# Side-chain changes in an antibody against an MpsC domain protein

The target was the Na+-translocating membrane potential-generating system MpsC domain-containing protein from Pseudomonadota.

Target sequence: MAGFSSLGEFKQALTRDYNRINSSIFASGVVTLKIDVLEDRISMLAVHKRQPALQTLSRENTHIADLADLYLIKAFKKEMKQVLVDEYGLDVVAIFKDYDAAAQLSSTMVLLQKGV

Starting Fv, with heavy (HC) and light (LC) chains each numbered sequentially: VH: DVQLQESGPSLVKPSQTLSLTCSVTGDSDSFGSRSWIRKFPGNRLEYMGYVSRDGRAVYNPSLKSRISITRDTSKNQYYLDLNSVTTEDTATYYCANVRSDYWGQGTLVTVSA VL: DIVLTQSPATLSVTPGNSVSLSCRASQSVDDYVHWYQQKSHESPRLLIKFTDLLESGIPSRFSGSGSGTDFTLSINSVETEDFGMYFCQQSGTRNRTFGGGTKLEIK

Predicted complex (target, then binder):
């Protein structure tokens, strides 16, 4: 648990970092965030609304809105990985992230290298 | 809003230890990763090091023999100790988030006989 | 230890004109380069993170580009409040380093 005394403290710290990064990159609030920690992965499932500018763009041009989502997701993954490695001391193999606008759900999966 | 405030002496004599405190307010995250950065006369910035969420410190190699960065999570305070200072350590010292997106106001420390 | 070299050291510009500031890394840092502005008597302010991501609240006349070892901060139509020091920082390693800075001053 990256030097934390409990799983609860770890989840609280990660929730703060998720919310900060999400606000910085997507400029929207997180309604709920559920973190599940498994042996070699961390699952983060969030409910949040899409950025208003992207909602408007999606109504006018779905392809451009999808491309914008990809860039923002890449930015989120870069910052999240840097935080997990530098601040949590975790050995991150990959981060997977996708957003379903119709469901207003974001899924983030962090894959950790076992045995480190 | 998160606020970081540096405190400590403004004048330190050569060969002494420079000790500074960073107090964090407006943030319930007592395990936050914080760094020390200094600006020399002539406007050069140096990243001195940080303490991570797990309490480990990472130091600039050029300072590693003289520097200590520690924390007290119960007070949400972070500390810089720089041993054996010289006049070349005269600088404005900042505490900041490790990502350097939030900075304190800075405190000028002069090292002089 | 990654050295960041900023050029020019001083850049004189008439308000309304556009400028570009250079930051070169001694080895690849991918896109882990960030740009800061510091005006007189103020703390540094983050402008751009990860090469080209504009920080919230920063005017859109600021933009960033580059990859690997060569990075650029661009200011389109410089305004009088933009004068001051500009620093690049790399976070491709845990020992973060800053460039030497570029002073942007009125011509």
């Amino acid at each position: 648990m990256a030097g934390f005394s409990s799983l609860g403290e770890f989840k609280q710290a990660l929730t703060r970092d998720y919310n900060r990064i999400n606000s910085s990159i997507f400029a929207s609030g997180v309604v709920t965030l559920k973190i599940d920690v498994l042996e070699d992965r961390i699952s983060m499932l969030a409910v949040h609304k899409r950025q208003p500018a992207l909602q408007t763009l999606s109504r006018e041009n779905t392809h451009i809105a999808d491309l914008a989502d990809l860039y923002l997701i890449k930015a989120f993954k870069k910052e999240m990985k840097q935080v997990l490695v530098d601040e949590y001391g975790l050995d991150v193999v990959a981060i997977f992230k996708d957003y379903d606008a119709a469901a207003q759900l974001s899924s983030t999966m962090v894959l950790l290298q076992k045995g480190v | 809003d998160v606020q970081l405030q540096e405190s400590g002496p403004s004048l330190v004599k050569p060969s002494q230890t420079l000790s500074l405190t960073c107090s964090v307010t407006g943030d319930s995250d007592s395990f936050g990763s914080r760094s020390w950065i200094r600006k020399f006369p002539g406007n050069r910035l140096e990243y001195m090091g940080y303490v991570s969420r797990d309490g480990r410190a990472v130091y600039n190699p050029s300072l590693k023999s003289r520097i200590s960065i520690t924390r007290d999570t119960s007070k949400n305070q972070y500390y810089l100790d720089l041993n054996s200072v010289t006049t070349e350590d005269t600088a404005t010292y900042y505490c900041a988030n490790v990502r350097s997106d939030y900075w304190g106001q800075g405190t000028l420390v002069t090292v002089s006989a | 230890d990654i050295v960041l070299t900023q050029s020019p050291a001083t850049l004189s510009v008439t308000p309304g004109n556009s400028v570009s500031l250079s930051c070169r890394a001694s080895q690849s840092v991918d896109d882990y380069v960030h740009w800061y502005q510091q005006k007189s008597h103020e703390s540094p302010r983050l402008l751009i993170k990860f090469t080209d991501l504009l920080e919230s609240g920063i005017p859109s006349r600021f933009s960033g580009s580059g990859s690997g070892t060569d990075f650029t901060l661009s200011i389109n139509s410089v305004e009088t409040e933009d004068f001051g020091m500009y620093f690049c920082q790399q976070s491709g390693t845990r020992n973060r380093t800053f460039g030497g800075g570029t002073k942007l001053e009125i011509k």

All structures and binding effects described here came from computation rather than measurement.

## Candidate 1

Carrying LC Phe50→His and LC Arg94→His, the binder formed a far weaker predicted interaction than the starting design. Phe50, in CDR-L2, had rested against target Lys78 and Glu79, whereas the smaller histidine reached only Lys78. In CDR-L3, His94 lost arginine's hydrogen bond to the target's Asp86 backbone. The start remained the best design so far.

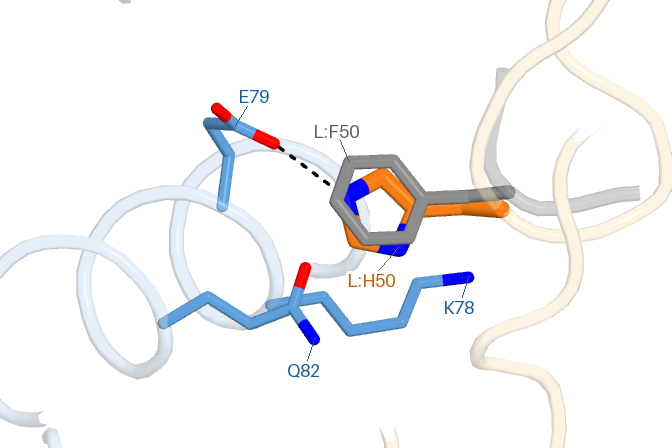
LC Phe50→His beside target Lys78, Glu79 and Gln82, with the old side chain gray, the new one orange and target residues blue. These views use one predicted model apiece and draw its polar contacts as dashes; the text counts only contacts that most of the models share.

## Candidate 2

Per the model, HC Tyr50→Asp with LC Arg94→Asp probably lowered affinity sharply. Both original residues had hydrogen-bonded to the backbone of target Asp86. Short carboxylates near that acidic residue might have been repelled, but no reliable pose emerged to show it.

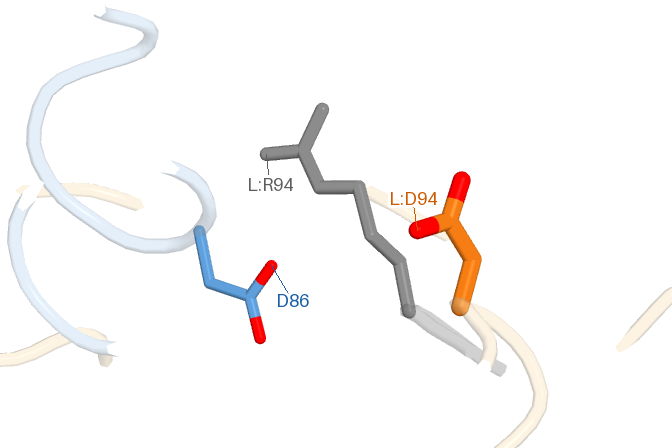
LC Arg94→Asp near target Asp86, overlaid on the earlier pose.

## Candidate 3

HC Ala57→Gly and LC Asp31→Glu left an about equally good predicted binder, and neither was kept. HC position 57 made no lasting target contact either way. In CDR-L1, Glu31 preserved the salt bridge to target Lys78, suggesting that charge mattered more there than length.

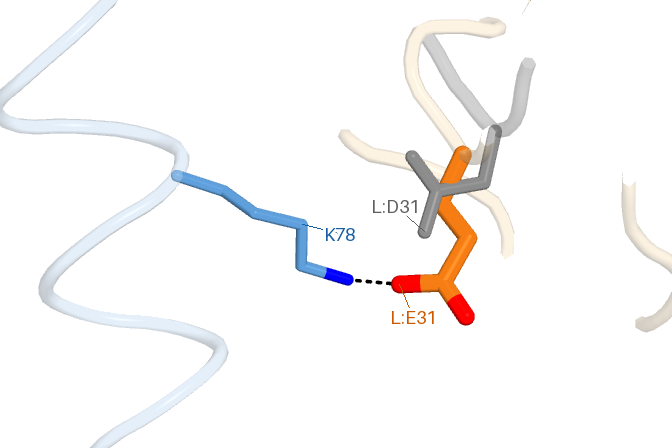
LC Asp31→Glu beside target Lys78.

## Candidate 4

Once LC Tyr32→Arg and LC Lys49→Tyr were introduced, the binder was predicted to bind far more loosely. Tyr32 had lain against target Gln82, while framework Lys49 had hydrogen-bonded to target Ser24 and paired with Glu79. Tyrosine could not supply that salt bridge, though the variant's placement was too uncertain to assign blame.

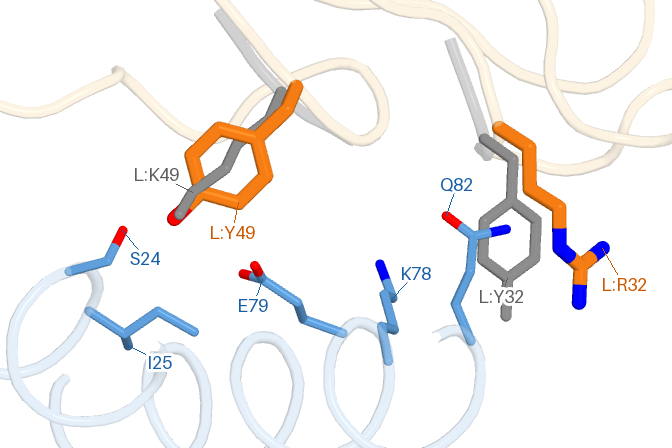
LC Tyr32→Arg and LC Lys49→Tyr overlaid on the earlier pose, near target Ser24, Lys78, Glu79 and Gln82.

## Candidate 5

Under HC Ser52→Thr and HC Arg99→Tyr, the modelled interface became weaker. Thr52 touched target Glu87 as serine had. In CDR-H3, Tyr99 removed a like-charge encounter with target Arg20 and reached Val83, but traded a salt bridge to Glu87 for a hydrogen bond. That trade may have been costly, and HC Arg53 also lost its backbone bond to Glu87.

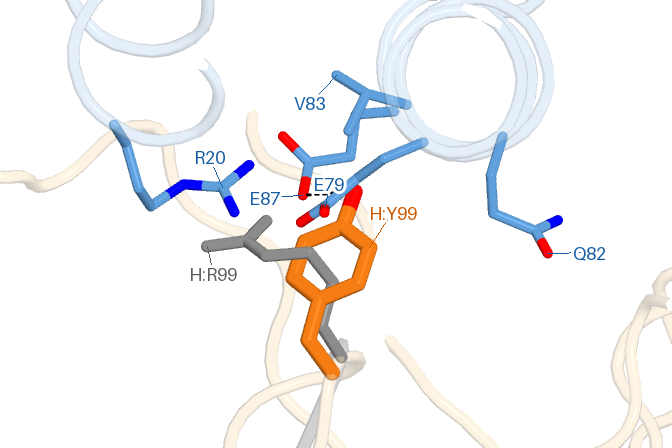
HC Arg99→Tyr among target Arg20, Val83 and Glu87.

## Candidate 6

With HC Asp54→Ser and LC Arg94→Thr, the computed interaction was weaker than that of the best design so far. Asp54, in CDR-H2, had touched target Ala2; serine bonded to its backbone and reached Gly3 and Phe4. The short Thr94, however, found no stable partner in this pose, and the lost bond to target Asp86 may have outweighed those gains.

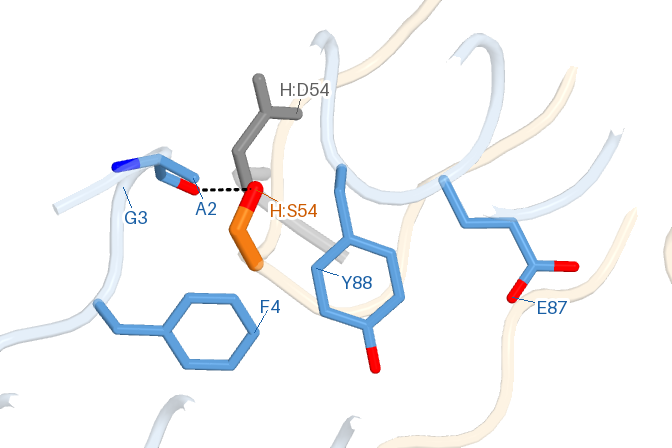
HC Asp54→Ser beside target Ala2, Gly3 and Phe4.

## Candidate 7

LC Leu53→Lys with LC Arg94→Glu probably reduced affinity greatly, according to the model. Leu53 had made a nonpolar contact with target Ala75, and Arg94 had bonded to the Asp86 backbone. No dependable pose was found, but an acid at position 94 again accompanied a large loss.

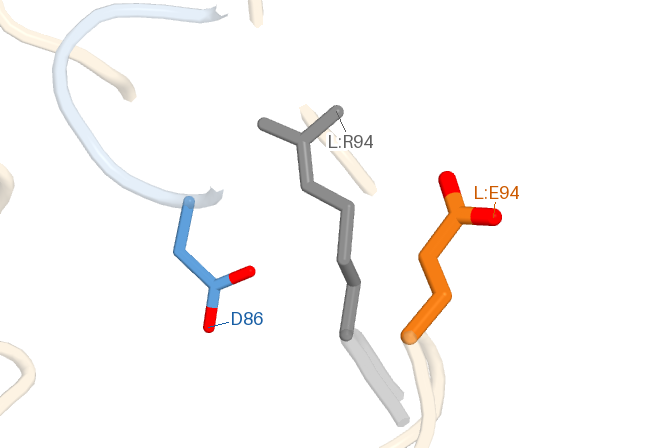
LC Arg94→Glu near target Asp86, overlaid on the earlier pose.

## Candidate 8

HC Asp54→Glu and LC Arg96→Lys produced a stronger predicted binder, which became the best design so far. The pose shifted. Glu54 left target Ala2 for Phe4 and formed a salt bridge with Arg16, despite lying near Glu87, while HC Asp29 lost its own bridge to Arg16. In CDR-L3, Lys96 paired with target Asp86, which arginine had only grazed, and LC Asp30 gained a bridge to target Lys81. Better charge pairing plausibly helped, though neither change was tested alone.

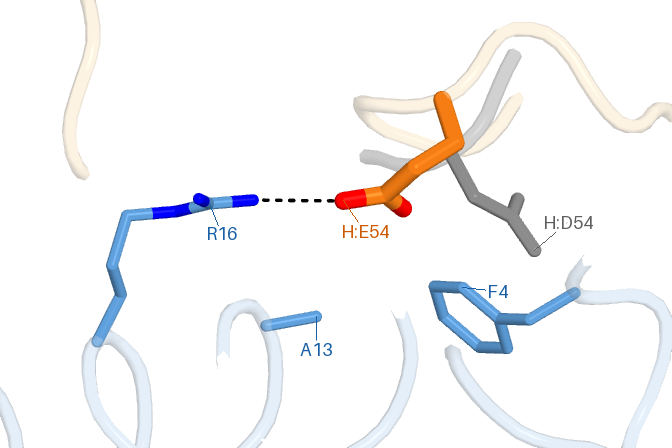
HC Asp54→Glu near target Phe4, Ala13 and Arg16, with the old binder overlaid on the new pose.

## Candidate 9

Once LC Tyr32→His was made, predicted binding loosened. Tyrosine had covered target Lys81 and Gln82 and bonded to the Lys78 backbone, whereas the smaller ring made only a hydrogen bond to Gln82. HC Tyr50 and LC Arg94 also lost bonds to the target backbone, suggesting an effect beyond CDR-L1 in this setting.

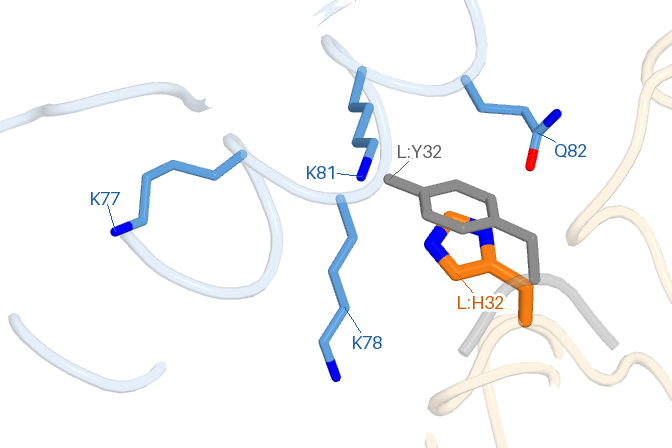
LC Tyr32→His beside target Lys78, Lys81 and Gln82.

## Candidate 10

Under HC Ser52→Gln and LC Phe50→Glu, the predicted interface weakened greatly. Gln52 gained a bond to the target's Asp86 backbone, while HC Tyr50 lost one. LC Phe50 had spanned target Lys78, Glu79 and Gln82; glutamate kept only the Lys78 contact and brought negative charge close to Glu79, a likely penalty.

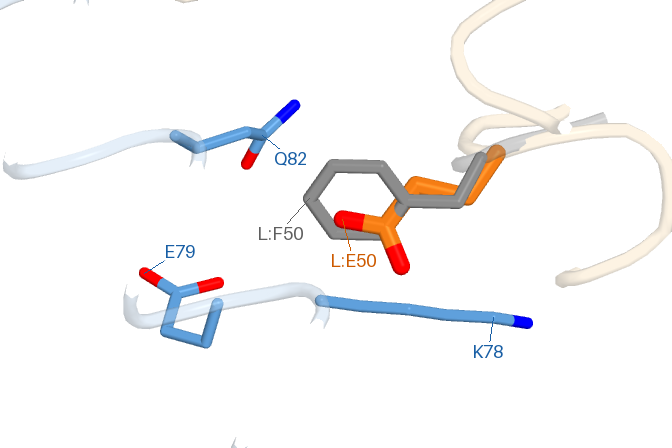
LC Phe50→Glu beside target Lys78, Glu79 and Gln82.

## Candidate 11

Carrying HC Arg99→Tyr and LC Tyr32→Phe, the binder roughly matched the best design so far in predicted strength and did not replace it. Tyr99 gave up a salt bridge to target Glu79 but escaped Arg20 and hydrogen-bonded to Gln82 and Asp86. Phe32 still covered target Lys81 and Gln82, without the bond to Lys78. Gains, including a bridge from HC Arg34 to target Glu87, apparently offset the losses.

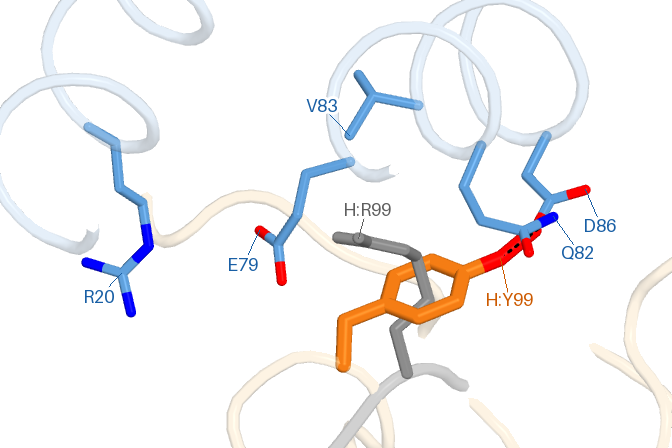
HC Arg99→Tyr among target Arg20, Glu79, Gln82 and Asp86.

## Candidate 12

Per the model, LC Gly92→Phe probably raised affinity, and it was carried forward. Both residues only brushed target Val85, so the contacts did not explain the gain. Replacing glycine may have stiffened CDR-L3.

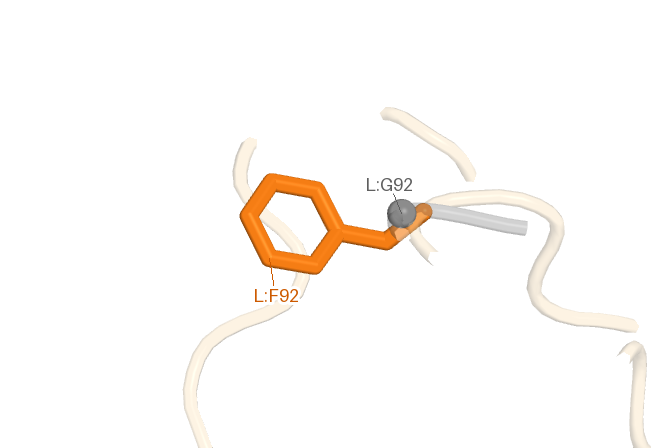
LC Gly92→Phe, with no target residue close enough to be drawn.

## Candidate 13

HC Glu54→Asp and LC Tyr32→Arg left a weaker predicted binder. The shorter Asp54 touched target Gly3 instead of Phe4. Arg32 bonded to the target's Lys78 backbone, but gave up the ring's packing on Lys81 and Gln82 and set positive charge beside Lys81. Either change could have contributed.

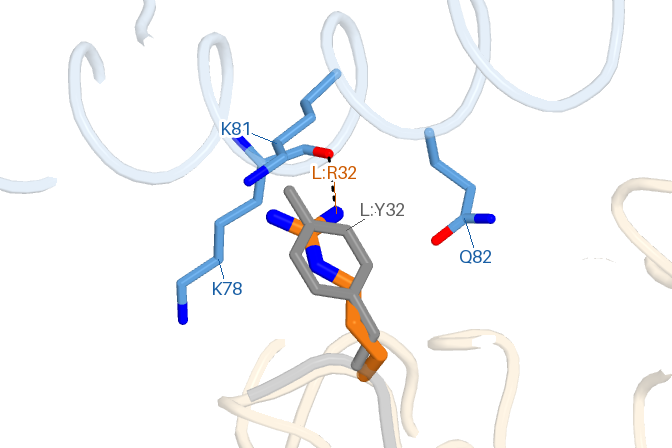
LC Tyr32→Arg beside target Lys78, Lys81 and Gln82.

## Candidate 14

Once LC Tyr32→His and LC Arg94→Thr were combined, the binder was predicted to bind more tightly, and both were carried forward. In a shifted pose, His32 kept tyrosine's contacts with target Lys81 and Gln82, reached Lys78 and hydrogen-bonded to Gln82. Thr94 surrendered arginine's bonds to the target's Val85 and Asp86 backbone, but nestled against Val85, Gly89, Leu90 and Asp91, bonding to Asp91 through both side chain and backbone.

Each change had appeared in an earlier, weaker candidate. Their value therefore seemed to depend on each other or on the changes kept since.

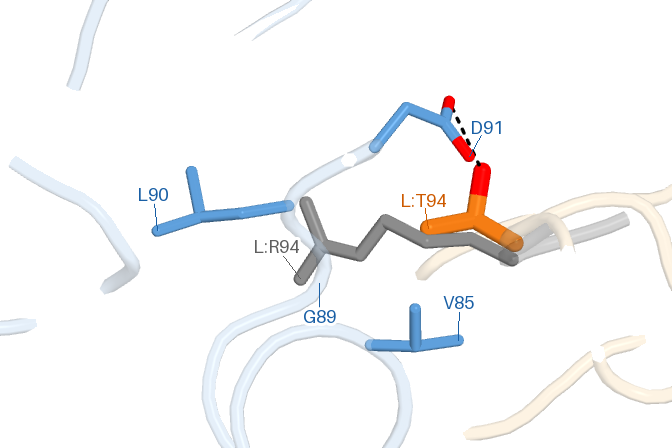
LC Arg94→Thr among target Val85, Gly89, Leu90 and Asp91, with the old binder overlaid on the new pose.

## Candidate 15

Under HC Ser52→Thr and HC Glu54→Gly, the computed interface became weaker. Thr52 pressed closer to target Glu87, but glycine lacked the side chain that had lain against target Gly3 and Phe4. The pose moved, and HC Ser33 lost its hydrogen bonds to target Asp86 and Glu87.

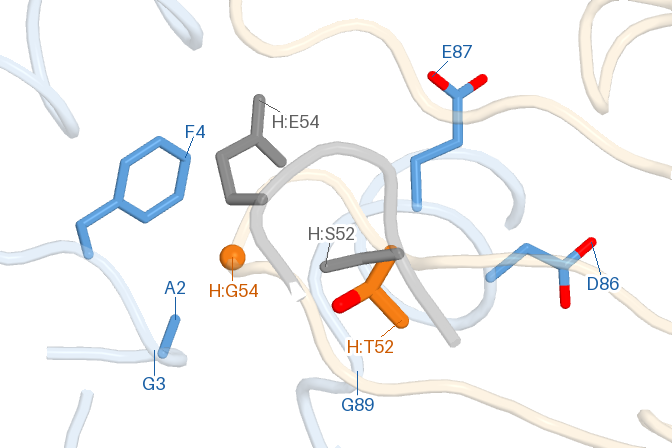
HC Glu54→Gly and HC Ser52→Thr near target Gly3, Phe4, Asp86 and Glu87.

## Candidate 16

With HC Glu54→Gly alone, the predicted interaction was far weaker than that of the best design so far. The packing on target Gly3 and Phe4 faded, the pose shifted and the HC Ser33 bonds broke again. Glu54 thus appeared to help position the heavy chain, and Thr52 had seemingly softened its loss.

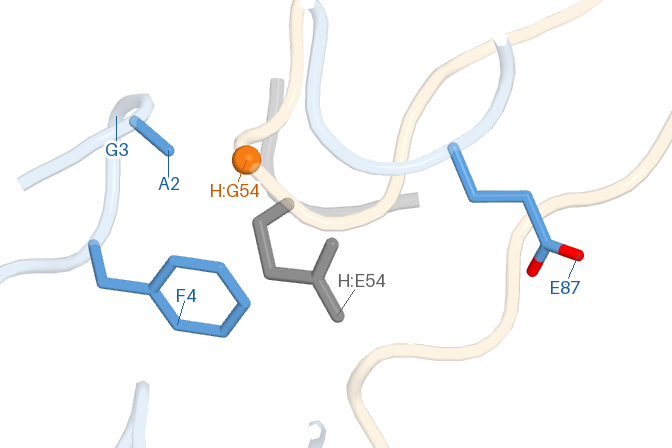
HC Glu54→Gly near target Ala2, Gly3, Phe4 and Glu87.

## Candidate 17

In the model, HC Arg99→Tyr probably cut affinity steeply. Arginine now formed salt bridges to both target Glu79 and Asp86. Tyrosine kept the Gln82 contact but offered only a hydrogen bond to Asp86, and the pose shifted. The cost seemed to depend on context, since this change had been tolerated in candidate 11, where arginine lay near target Arg20 and LC Tyr32 changed too.

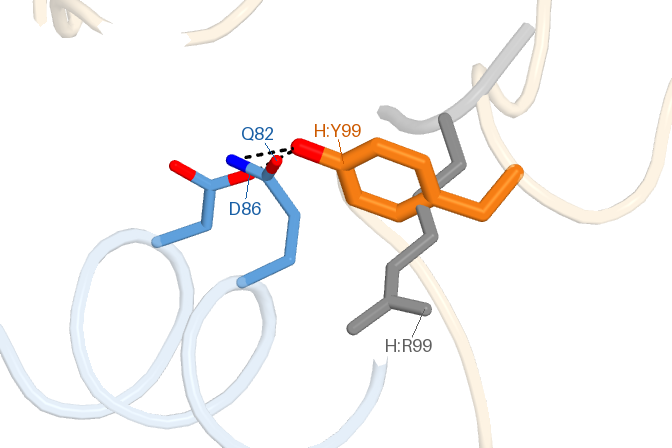
HC Arg99→Tyr near target Gln82 and Asp86, with the old binder overlaid on the new pose.

## Candidate 18

HC Arg56→Ala and HC Ser100→Arg left a much weaker predicted binder. In CDR-H2, Arg56 had touched target Ala2 and bonded to the Gly89 backbone, and alanine preserved neither contact. Position 100 had no consistent partner before or after, so the truncation was the likelier cause, although it was not isolated.

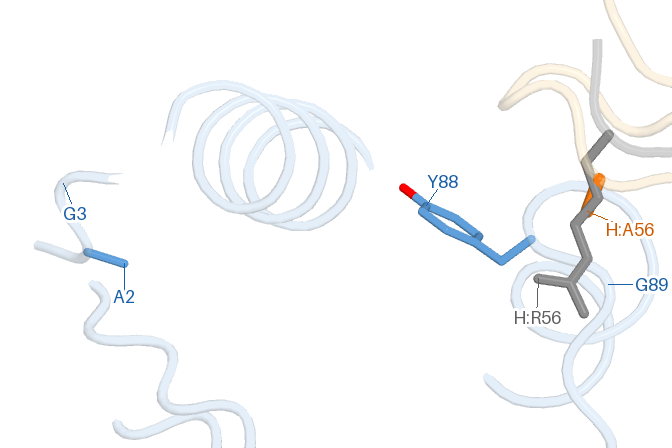
HC Arg56→Ala near target Ala2, Gly3, Tyr88 and Gly89.

## What the predictions favored

Candidate 14 was the best overall, with a confidently modelled interface and far stronger predicted binding than the start. It carried HC Asp54→Glu and LC Tyr32→His, Gly92→Phe, Arg94→Thr and Arg96→Lys.

Final sequence: VH: DVQLQESGPSLVKPSQTLSLTCSVTGDSDSFGSRSWIRKFPGNRLEYMGYVSREGRAVYNPSLKSRISITRDTSKNQYYLDLNSVTTEDTATYYCANVRSDYWGQGTLVTVSA VL: DIVLTQSPATLSVTPGNSVSLSCRASQSVDDHVHWYQQKSHESPRLLIKFTDLLESGIPSRFSGSGSGTDFTLSINSVETEDFGMYFCQQSFTTNKTFGGGTKLEIK

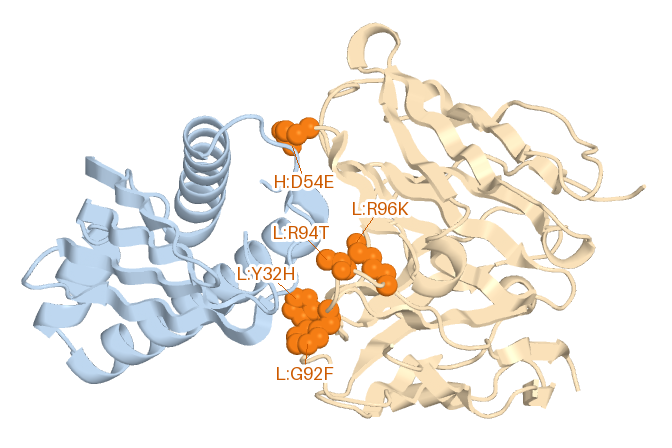
The whole final complex, with the target pale blue, the binder pale orange and side chains differing from the start as orange spheres.

The predictions favored complementary charges along the target's helix from Lys78 to Glu87. Acids at LC 30 and 31 met Lys81 and Lys78, while HC Arg99 met Glu79 and Asp86, and LC Lys96 also met Asp86. Rings at LC 32, 50 and 92 covered target Lys78, Lys81 and Gln82, with hydrogen bonds from HC Ser33, HC Tyr50 and LC Ser91 securing the same helix.

At the flanking loops, the model preferred the long side chains of HC Glu54 and Arg56 against target Ala2 to Phe4. Alongside LC His32, it favored a compact, polar threonine at LC 94 against target Asp91.

Best avoided were glycine at HC 54 and, in the final pose, tyrosine at HC 99. Acids at LC 50, LC 94 or HC 50, arginine at LC 32 and alanine at HC 56 also looked unfavorable, though each was tested only with a second change.